The starting design is a helical minibinder of 84 residues, modelled against a DUF7352 domain-containing protein from Bacteroidales. All structures and binding outcomes here come from computation, not measurement.

Target sequence: MKRIFKYSLEILDRQEVELPAGAKILSVQAQNGLPQIWAMVDDSQVKTDMVHIRIIGTGYEIPDADSLEYIGTVQLINGECVFHVFKEVDHGKQSDQD

Starting design: NEEEYAANLIKTLIYVLRESMGPPEFRISVGRKVAQMLPTKEFKLKHKKAVKQVLKDSPNDPEKRETSKKVIKAIEEVIAEDEQ

A model of the two together, with the target as the first chain:
């Protein structure tokens, strides 16, 4: 059965989140001062994937931008910290699109 | 709850300092803003203590030490302003 679950992130530029295999990341928002992601999952799925998450501030260089899939933007500390959240994707797999 | 939120504000600044995110003036500005947002002197002192720990943990990083000292001073300035 498909369900949406919330997974907390840390304030780290690189991190891994263990999600049920086939999970679809839907959005990111700040709650209670921390970034959270919502993902649609199959609640019967017993296998997991490690999803690689990038958190990048406004104005920073992103030399590997082609390997990142945008999830969303969050504001922390009343807008002082604006962080853009991405999922890392496999480089070779994306080259066969269109 | 407000205590958990206050703790997360402090954690965010501490991560910013430990990871050297952004230029030093950005980190100092975040540290000052967190101090302003914290609801009591007790939380502001906890914030200062956490930044002092970053200083202690960085004996061989002069840039991080200088930035952390400036954040401590910014927190002290906020506390002093609140008491006037």
């Amino acid at each position: 059965m498909k369900r949406i679950f919330k997974y907390s992130l840390e304030i780290l530029d690189r991190q891994e989140v263990e999600l049920p295999a086939g999970a679809k990341i839907l959005s990111v928002q700040a709650q209670n001062g921390l970034p959270q992601i919502w993902a649609m999952v199959d609640d019967s799925q017993v296998k997991t994937d490690m999803v690689h998450i990038r958190i990048i501030g406004t104005g920073y260089e992103i030399p590997d931008a082609d390997s990142l899939e945008y999830i969303g933007t969050v504001q922390l500390i009343n807008g002082e910290c604006v962080f853009h959240v991405f999922k890392e994707v496999d480089h070779g797999k994306q080259s066969d699109q269109d | 709850n407000e205590e958990e939120y206050a703790a997360n504000l402090i954690k965010t600044l501490i991560y910013v300092l430990r990871e050297s995110m952004g230029p030093p003036e950005f980190r100092i500005s975040v540290g000052r803003k967190v101090a302003q947002m914290l609801p009591t002197k007790e939380f502001k002192l906890k914030h200062k203590k956490a930044v002092k720990q970053v200083l202690k943990d960085s004996p061989n990083d002069p840039e991080k030490r200088e930035t952390s000292k400036k954040v401590i001073k910014a927190i002290e300035e906020v506390i002093a302003e609140d008491e006037q």

Along the binder's first helix, Y5 and N8 meet the target's N32 and G33 loop, Y15 lies against target I11 and L12, and E19 sits near target D13. In the following loop, binder M21 touches target F83. Binder L9 and T12, together with V30, K33, V34 and M37 of the second helix, surround target I77.

## Step 1: Y15T/V34E

The Y15T/V34E mutations severely compromise predicted affinity, and the start remains the running best. The variant cannot be placed reliably on the target. Shrinking Y15 probably uncovers target I11 and L12, while E34 would bring a charge against hydrophobic target I77. Either could be responsible.

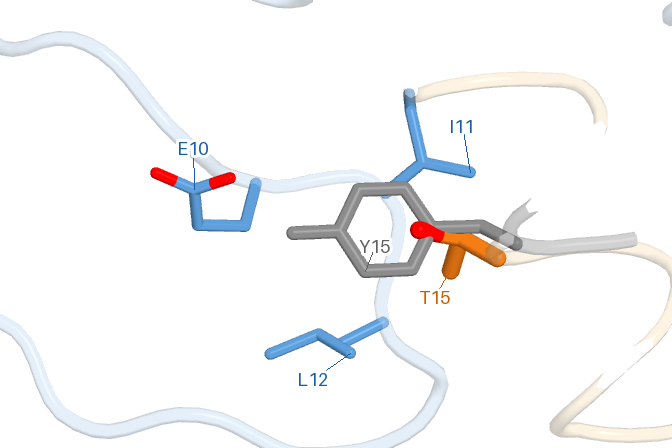
Y15T beside target E10, I11 and L12, with the old side chain gray, the new one orange and target residues blue. Each close-up shows one of several predicted models, with close polar atoms joined by dashes; the text counts only contacts that most of the models share.

## Step 2: F26L

F26L in the binder's second helix leaves predicted binding about as it is, and is not kept. Phenylalanine only grazes target E80 and C81, and leucine grazes E80, so there seems to be little packing to lose.

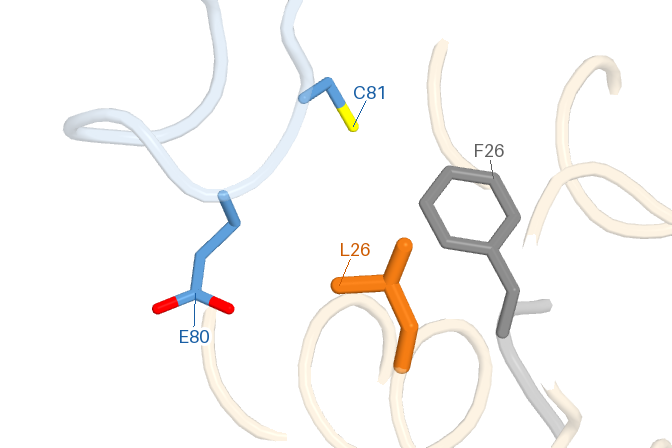
F26L beside target E80 and C81.

## Step 3: N8H/V30R

With N8H/V30R, modelled binding suffers badly, and the pair is dropped. Binder N8 hydrogen-bonds to the backbone of target N32, and V30 nestles against target I77 and C81. The variant has no dependable structure, but histidine may disrupt that bond, and arginine may be too large and polar for the valine's place.

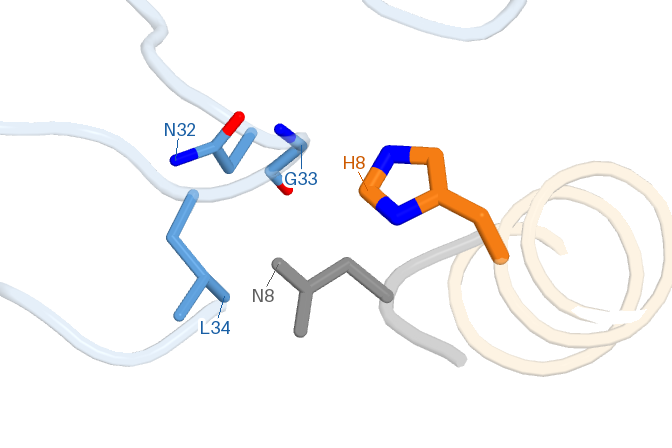
N8H beside target N32, G33 and L34.

## Step 4: Y15V

Mutant Y15V shows diminished predicted binding, so tyrosine stays. The binder's placement becomes uncertain. A short, beta-branched valine probably cannot reach target I11 and L12 as the ring does, and it is also less suited to a helix.

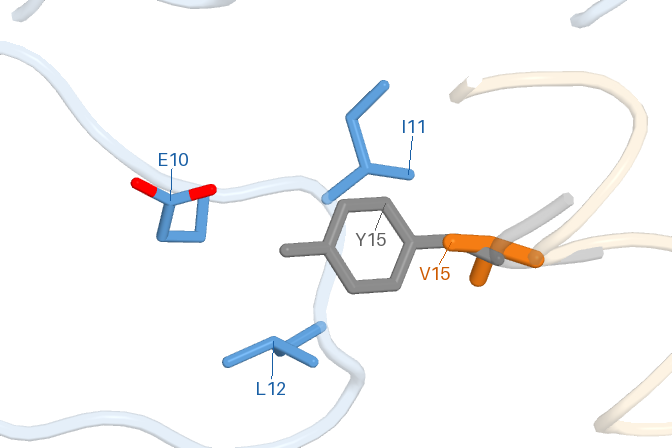
Y15V beside target E10, I11 and L12.

## Step 5: Y5S

As a result of Y5S, predicted affinity decreases, and the mutation is set aside. The tyrosine rests on target N32 and G33, whereas the serine variant settles into no clear position. Glycine leaves backbone exposed for a flat ring to cover, which serine is presumably too small to do.

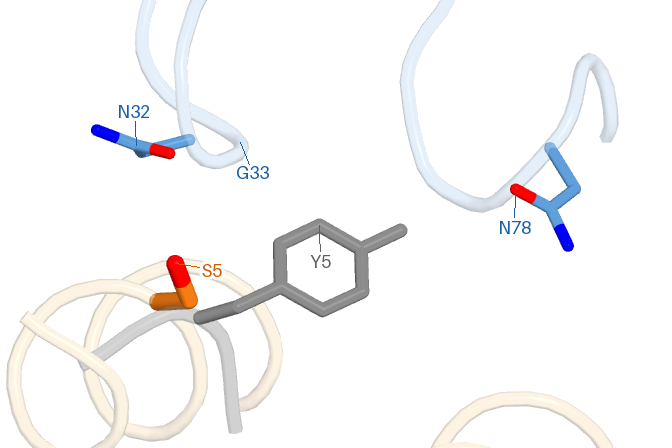
Y5S beside target N32, G33 and N78.

## Step 6: E19K/K56A

The E19K/K56A mutations boost predicted affinity and give a new running best. E19 holds a negative charge near target D13, and K19 replaces that repulsion with a salt bridge. Binder Y15 also gains contact with target D13 and F83. Position 56, in the third helix, has no lasting target contact either way, so the charge reversal is the likelier cause, though it is not tested alone.

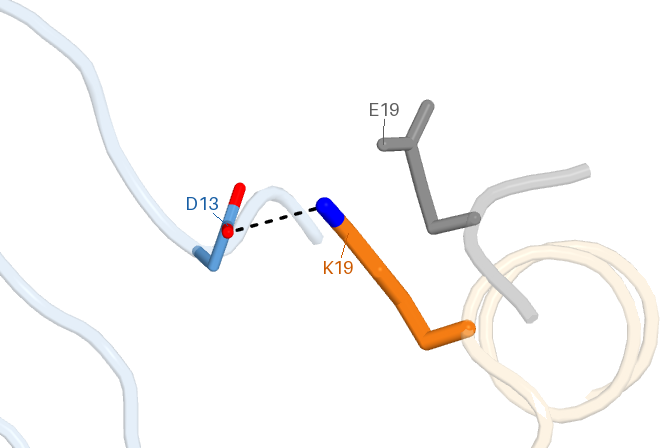
E19K beside target D13.

## Step 7: Y5E

Y5E in the binder's first helix greatly weakens predicted binding and is discarded. No trustworthy complex emerges. Like serine, glutamate removes the ring from target N32 and G33, and it adds a charge that may find no partner there.

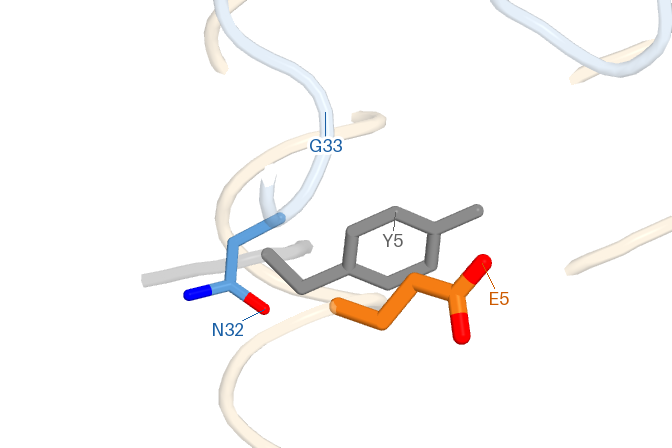
Y5E beside target N32 and G33.

## Step 8: T12V

With T12V, computed binding improves, and this variant becomes the running best. Both side chains touch target L76 and I77, but valine has a methyl in place of threonine's hydroxyl. That probably avoids burying a polar group while keeping the shape. Binder Y15 also gains a hydrogen bond to target D13.

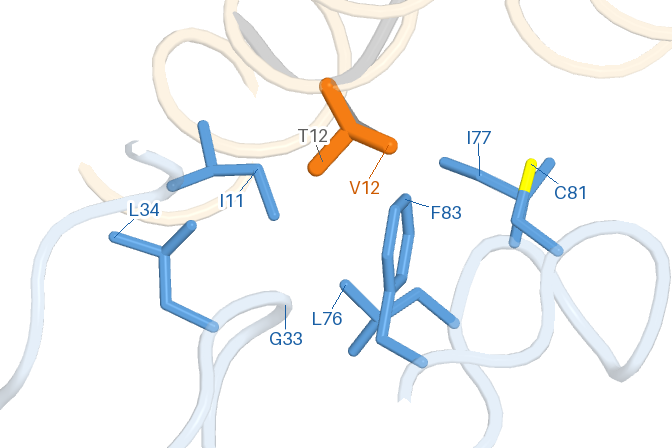
T12V among target I11, L34, L76, I77, C81 and F83.

## Step 9: N8I/Y15W

Mutant N8I/Y15W has sharply diminished predicted binding and is not kept. Isoleucine still touches target G33 and L34 but loses the hydrogen bond to the N32 backbone. Tryptophan reaches target I55 but gives up the hydrogen bond to D13. Neighbouring contacts shift too, and the new ones apparently fail to repay the losses.

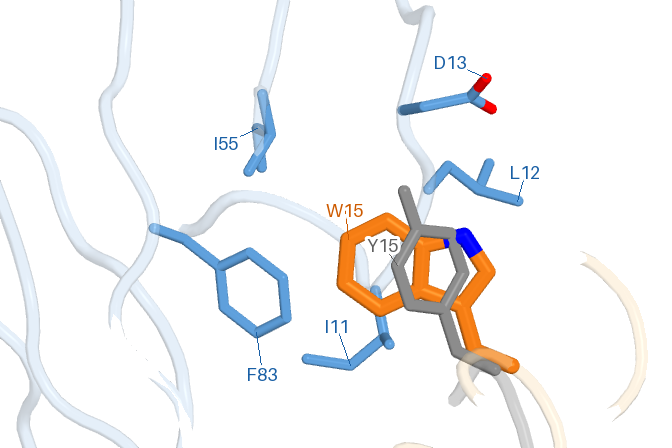
Y15W beside target I11, L12, D13, I55 and F83.

## Step 10: K33I

As a result of K33I, expected affinity decreases, so lysine stays in the second helix. Both residues lie against target I77 and E80, so the contacts do not explain the drop. Losing a positive charge near E80 is one possibility.

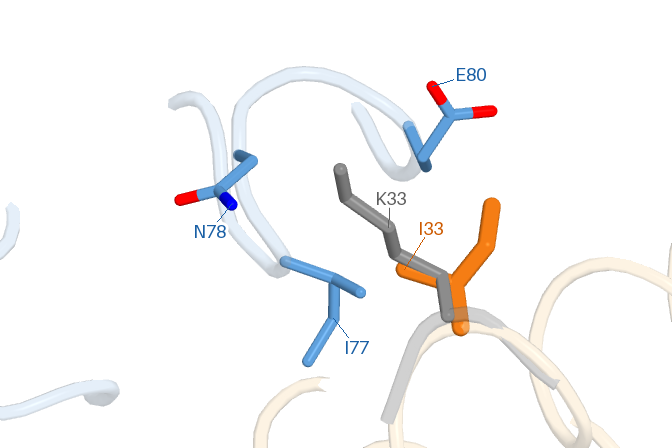
K33I beside target I77, N78 and E80.

## Step 11: N8E/Y15F

The N8E/Y15F mutations heavily compromise predicted affinity, and the running best stands. The complex is too uncertain to read. Phenylalanine lacks the hydroxyl that bonds to target D13, and glutamate cannot donate a hydrogen bond to the target N32 backbone, so both changes are suspects.

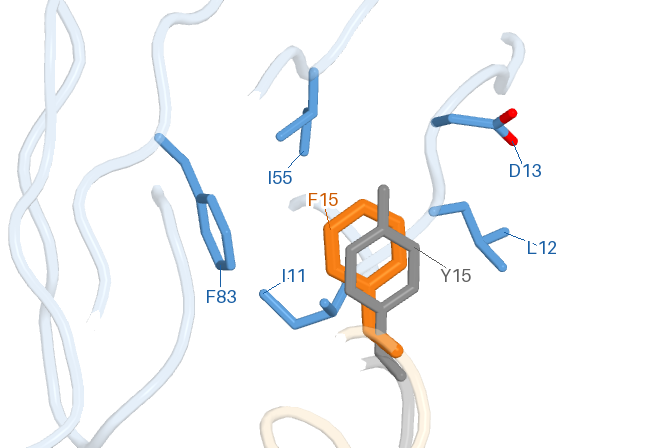
Y15F beside target I11, L12, D13, I55 and F83.

## Step 12: Y15I/M21R

Y15I/M21R in the binder strongly weakens modelled binding and is rejected, with no reliable placement. Isoleucine removes the ring spanning target I11, L12, D13 and F83. In the binder loop, arginine puts a charge where methionine lies against target Y60 and F83. Both may disturb this largely hydrophobic patch.

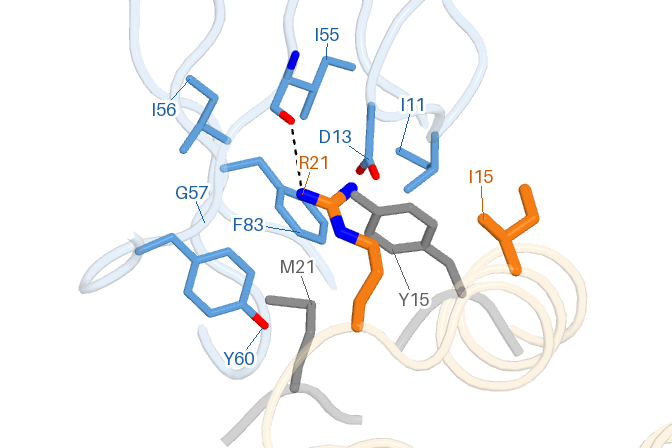
M21R and Y15I near target I11, D13, I55, Y60 and F83.

## Step 13: L9V/M37H

With L9V/M37H, predicted binding suffers greatly, and neither mutation is kept. L9 and M37 approach target I77 from different helices, and M37 also meets target N78. The variant's arrangement is unresolved, but a shorter valine and a more polar histidine plausibly loosen the enclosure of I77.

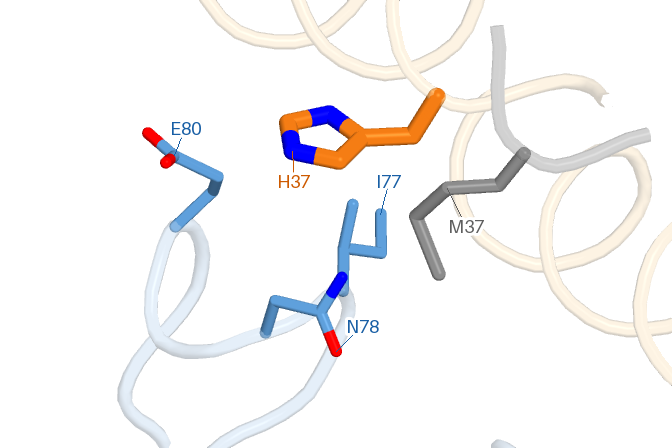
M37H beside target I77, N78 and E80.

## Step 14: N1T/N8V

Mutant N1T/N8V shows much diminished computed binding and is dropped. N1 only brushes target N32, and T1 makes no persistent contact. V8 touches target L34 and P35 but lacks the bond to the N32 backbone, and binder Y5 loses N32 too. Since position 1 is peripheral, suspicion falls mainly on position 8.

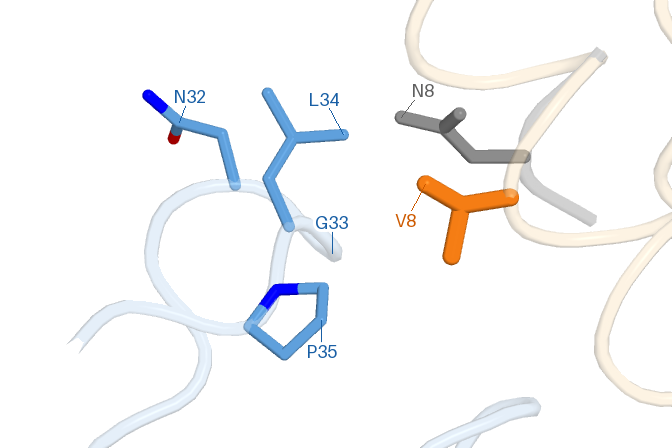
N8V beside target N32, G33, L34 and P35.

## Step 15: L9R/K33R

As a result of L9R/K33R, predicted affinity decreases, and the running best is unchanged. R9 keeps contact with target I77 and adds hydrogen bonds to target N32, while R33 forms a salt bridge with target E80. However, binder Y5 comes away from target N32 and G33, and binder N8 from G33. The new polar contacts may be worth less than the displaced packing.

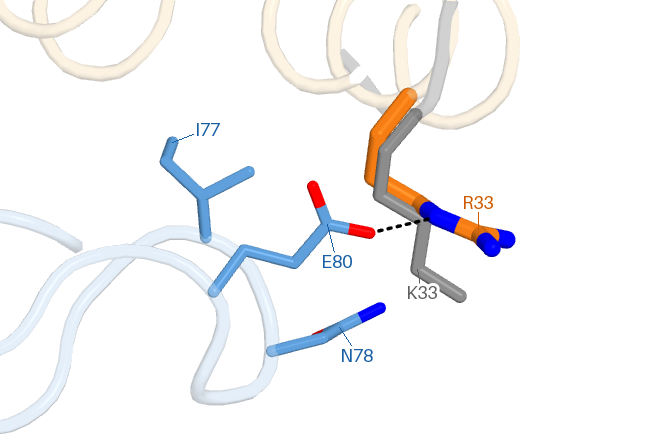
K33R beside target I77, N78 and E80.

## Step 16: L9M/Y15L

The L9M/Y15L mutations leave predicted affinity about the same and are not carried forward. Methionine maintains the contact with target I77. Leucine still covers target I11, L12 and D13, though it loses F83 and the hydrogen bond to D13. This suggests that position 15 depends more on hydrophobic reach than on a ring or hydroxyl.

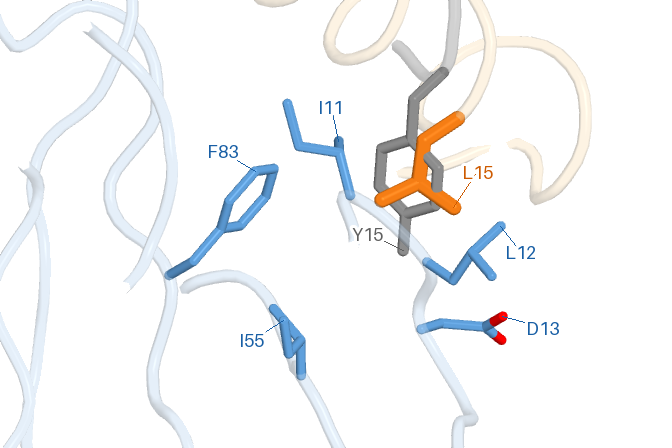
Y15L beside target I11, L12, D13, I55 and F83.

## Step 17: L13F/F26K

L13F/F26K in the binder strengthens predicted binding and becomes the running best. L13 has no stable target contact, and F13 only skims target I77. K26 turns a glancing contact into a salt bridge with target E80, a plausible source of the gain, although neither mutation is isolated. Elsewhere, binder E4 gains a hydrogen bond to target N32 and V12 reaches target I11, while binder K33 and M37 leave target I77.

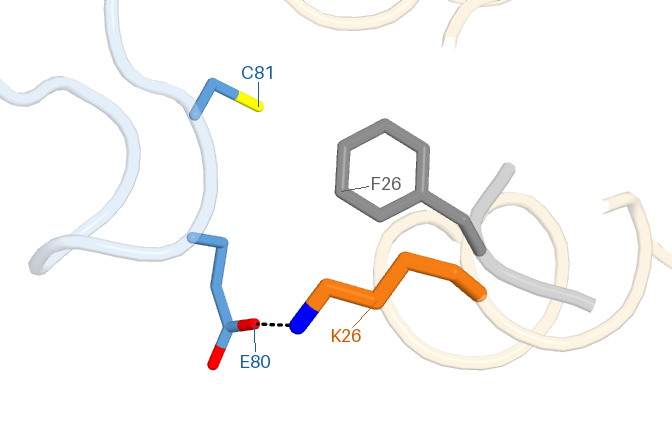
F26K beside target E80 and C81.

## The resulting design

The best design overall carries T12V/L13F/E19K/F26K/K56A. It is predicted to bind far better than the start, with a confidently modelled interface.

Final design: NEEEYAANLIKVFIYVLRKSMGPPEKRISVGRKVAQMLPTKEFKLKHKKAVKQVLADSPNDPEKRETSKKVIKAIEEVIAEDEQ

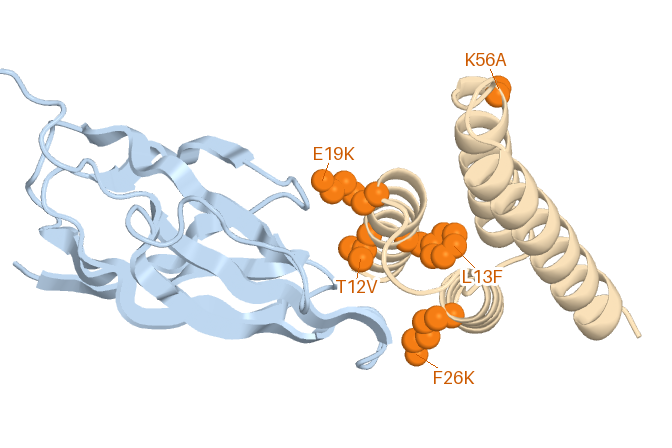
The final complex, with the target pale blue, the binder pale orange and side chains that differ from the start as orange spheres.

The predictions favor a hydrophobic centre around target L76 and I77, with valine at binder position 12 and nonpolar residues at 9, 30 and 34. Around it, they favor a ring at 5 and asparagine at 8 for the target's N32 loop, tyrosine or perhaps leucine at 15, and methionines at 21 and 37. At the edges, lysines at 19, 26 and 33 complement target D13 and E80. Of these preferences, only those at 5, 12, 15 and 33 have support from single mutations.

The predictions argue against serine or glutamate at 5, beta-branched residues at 15, replacing N8, placing an acid beside target D13, and bringing charge into the hydrophobic contacts.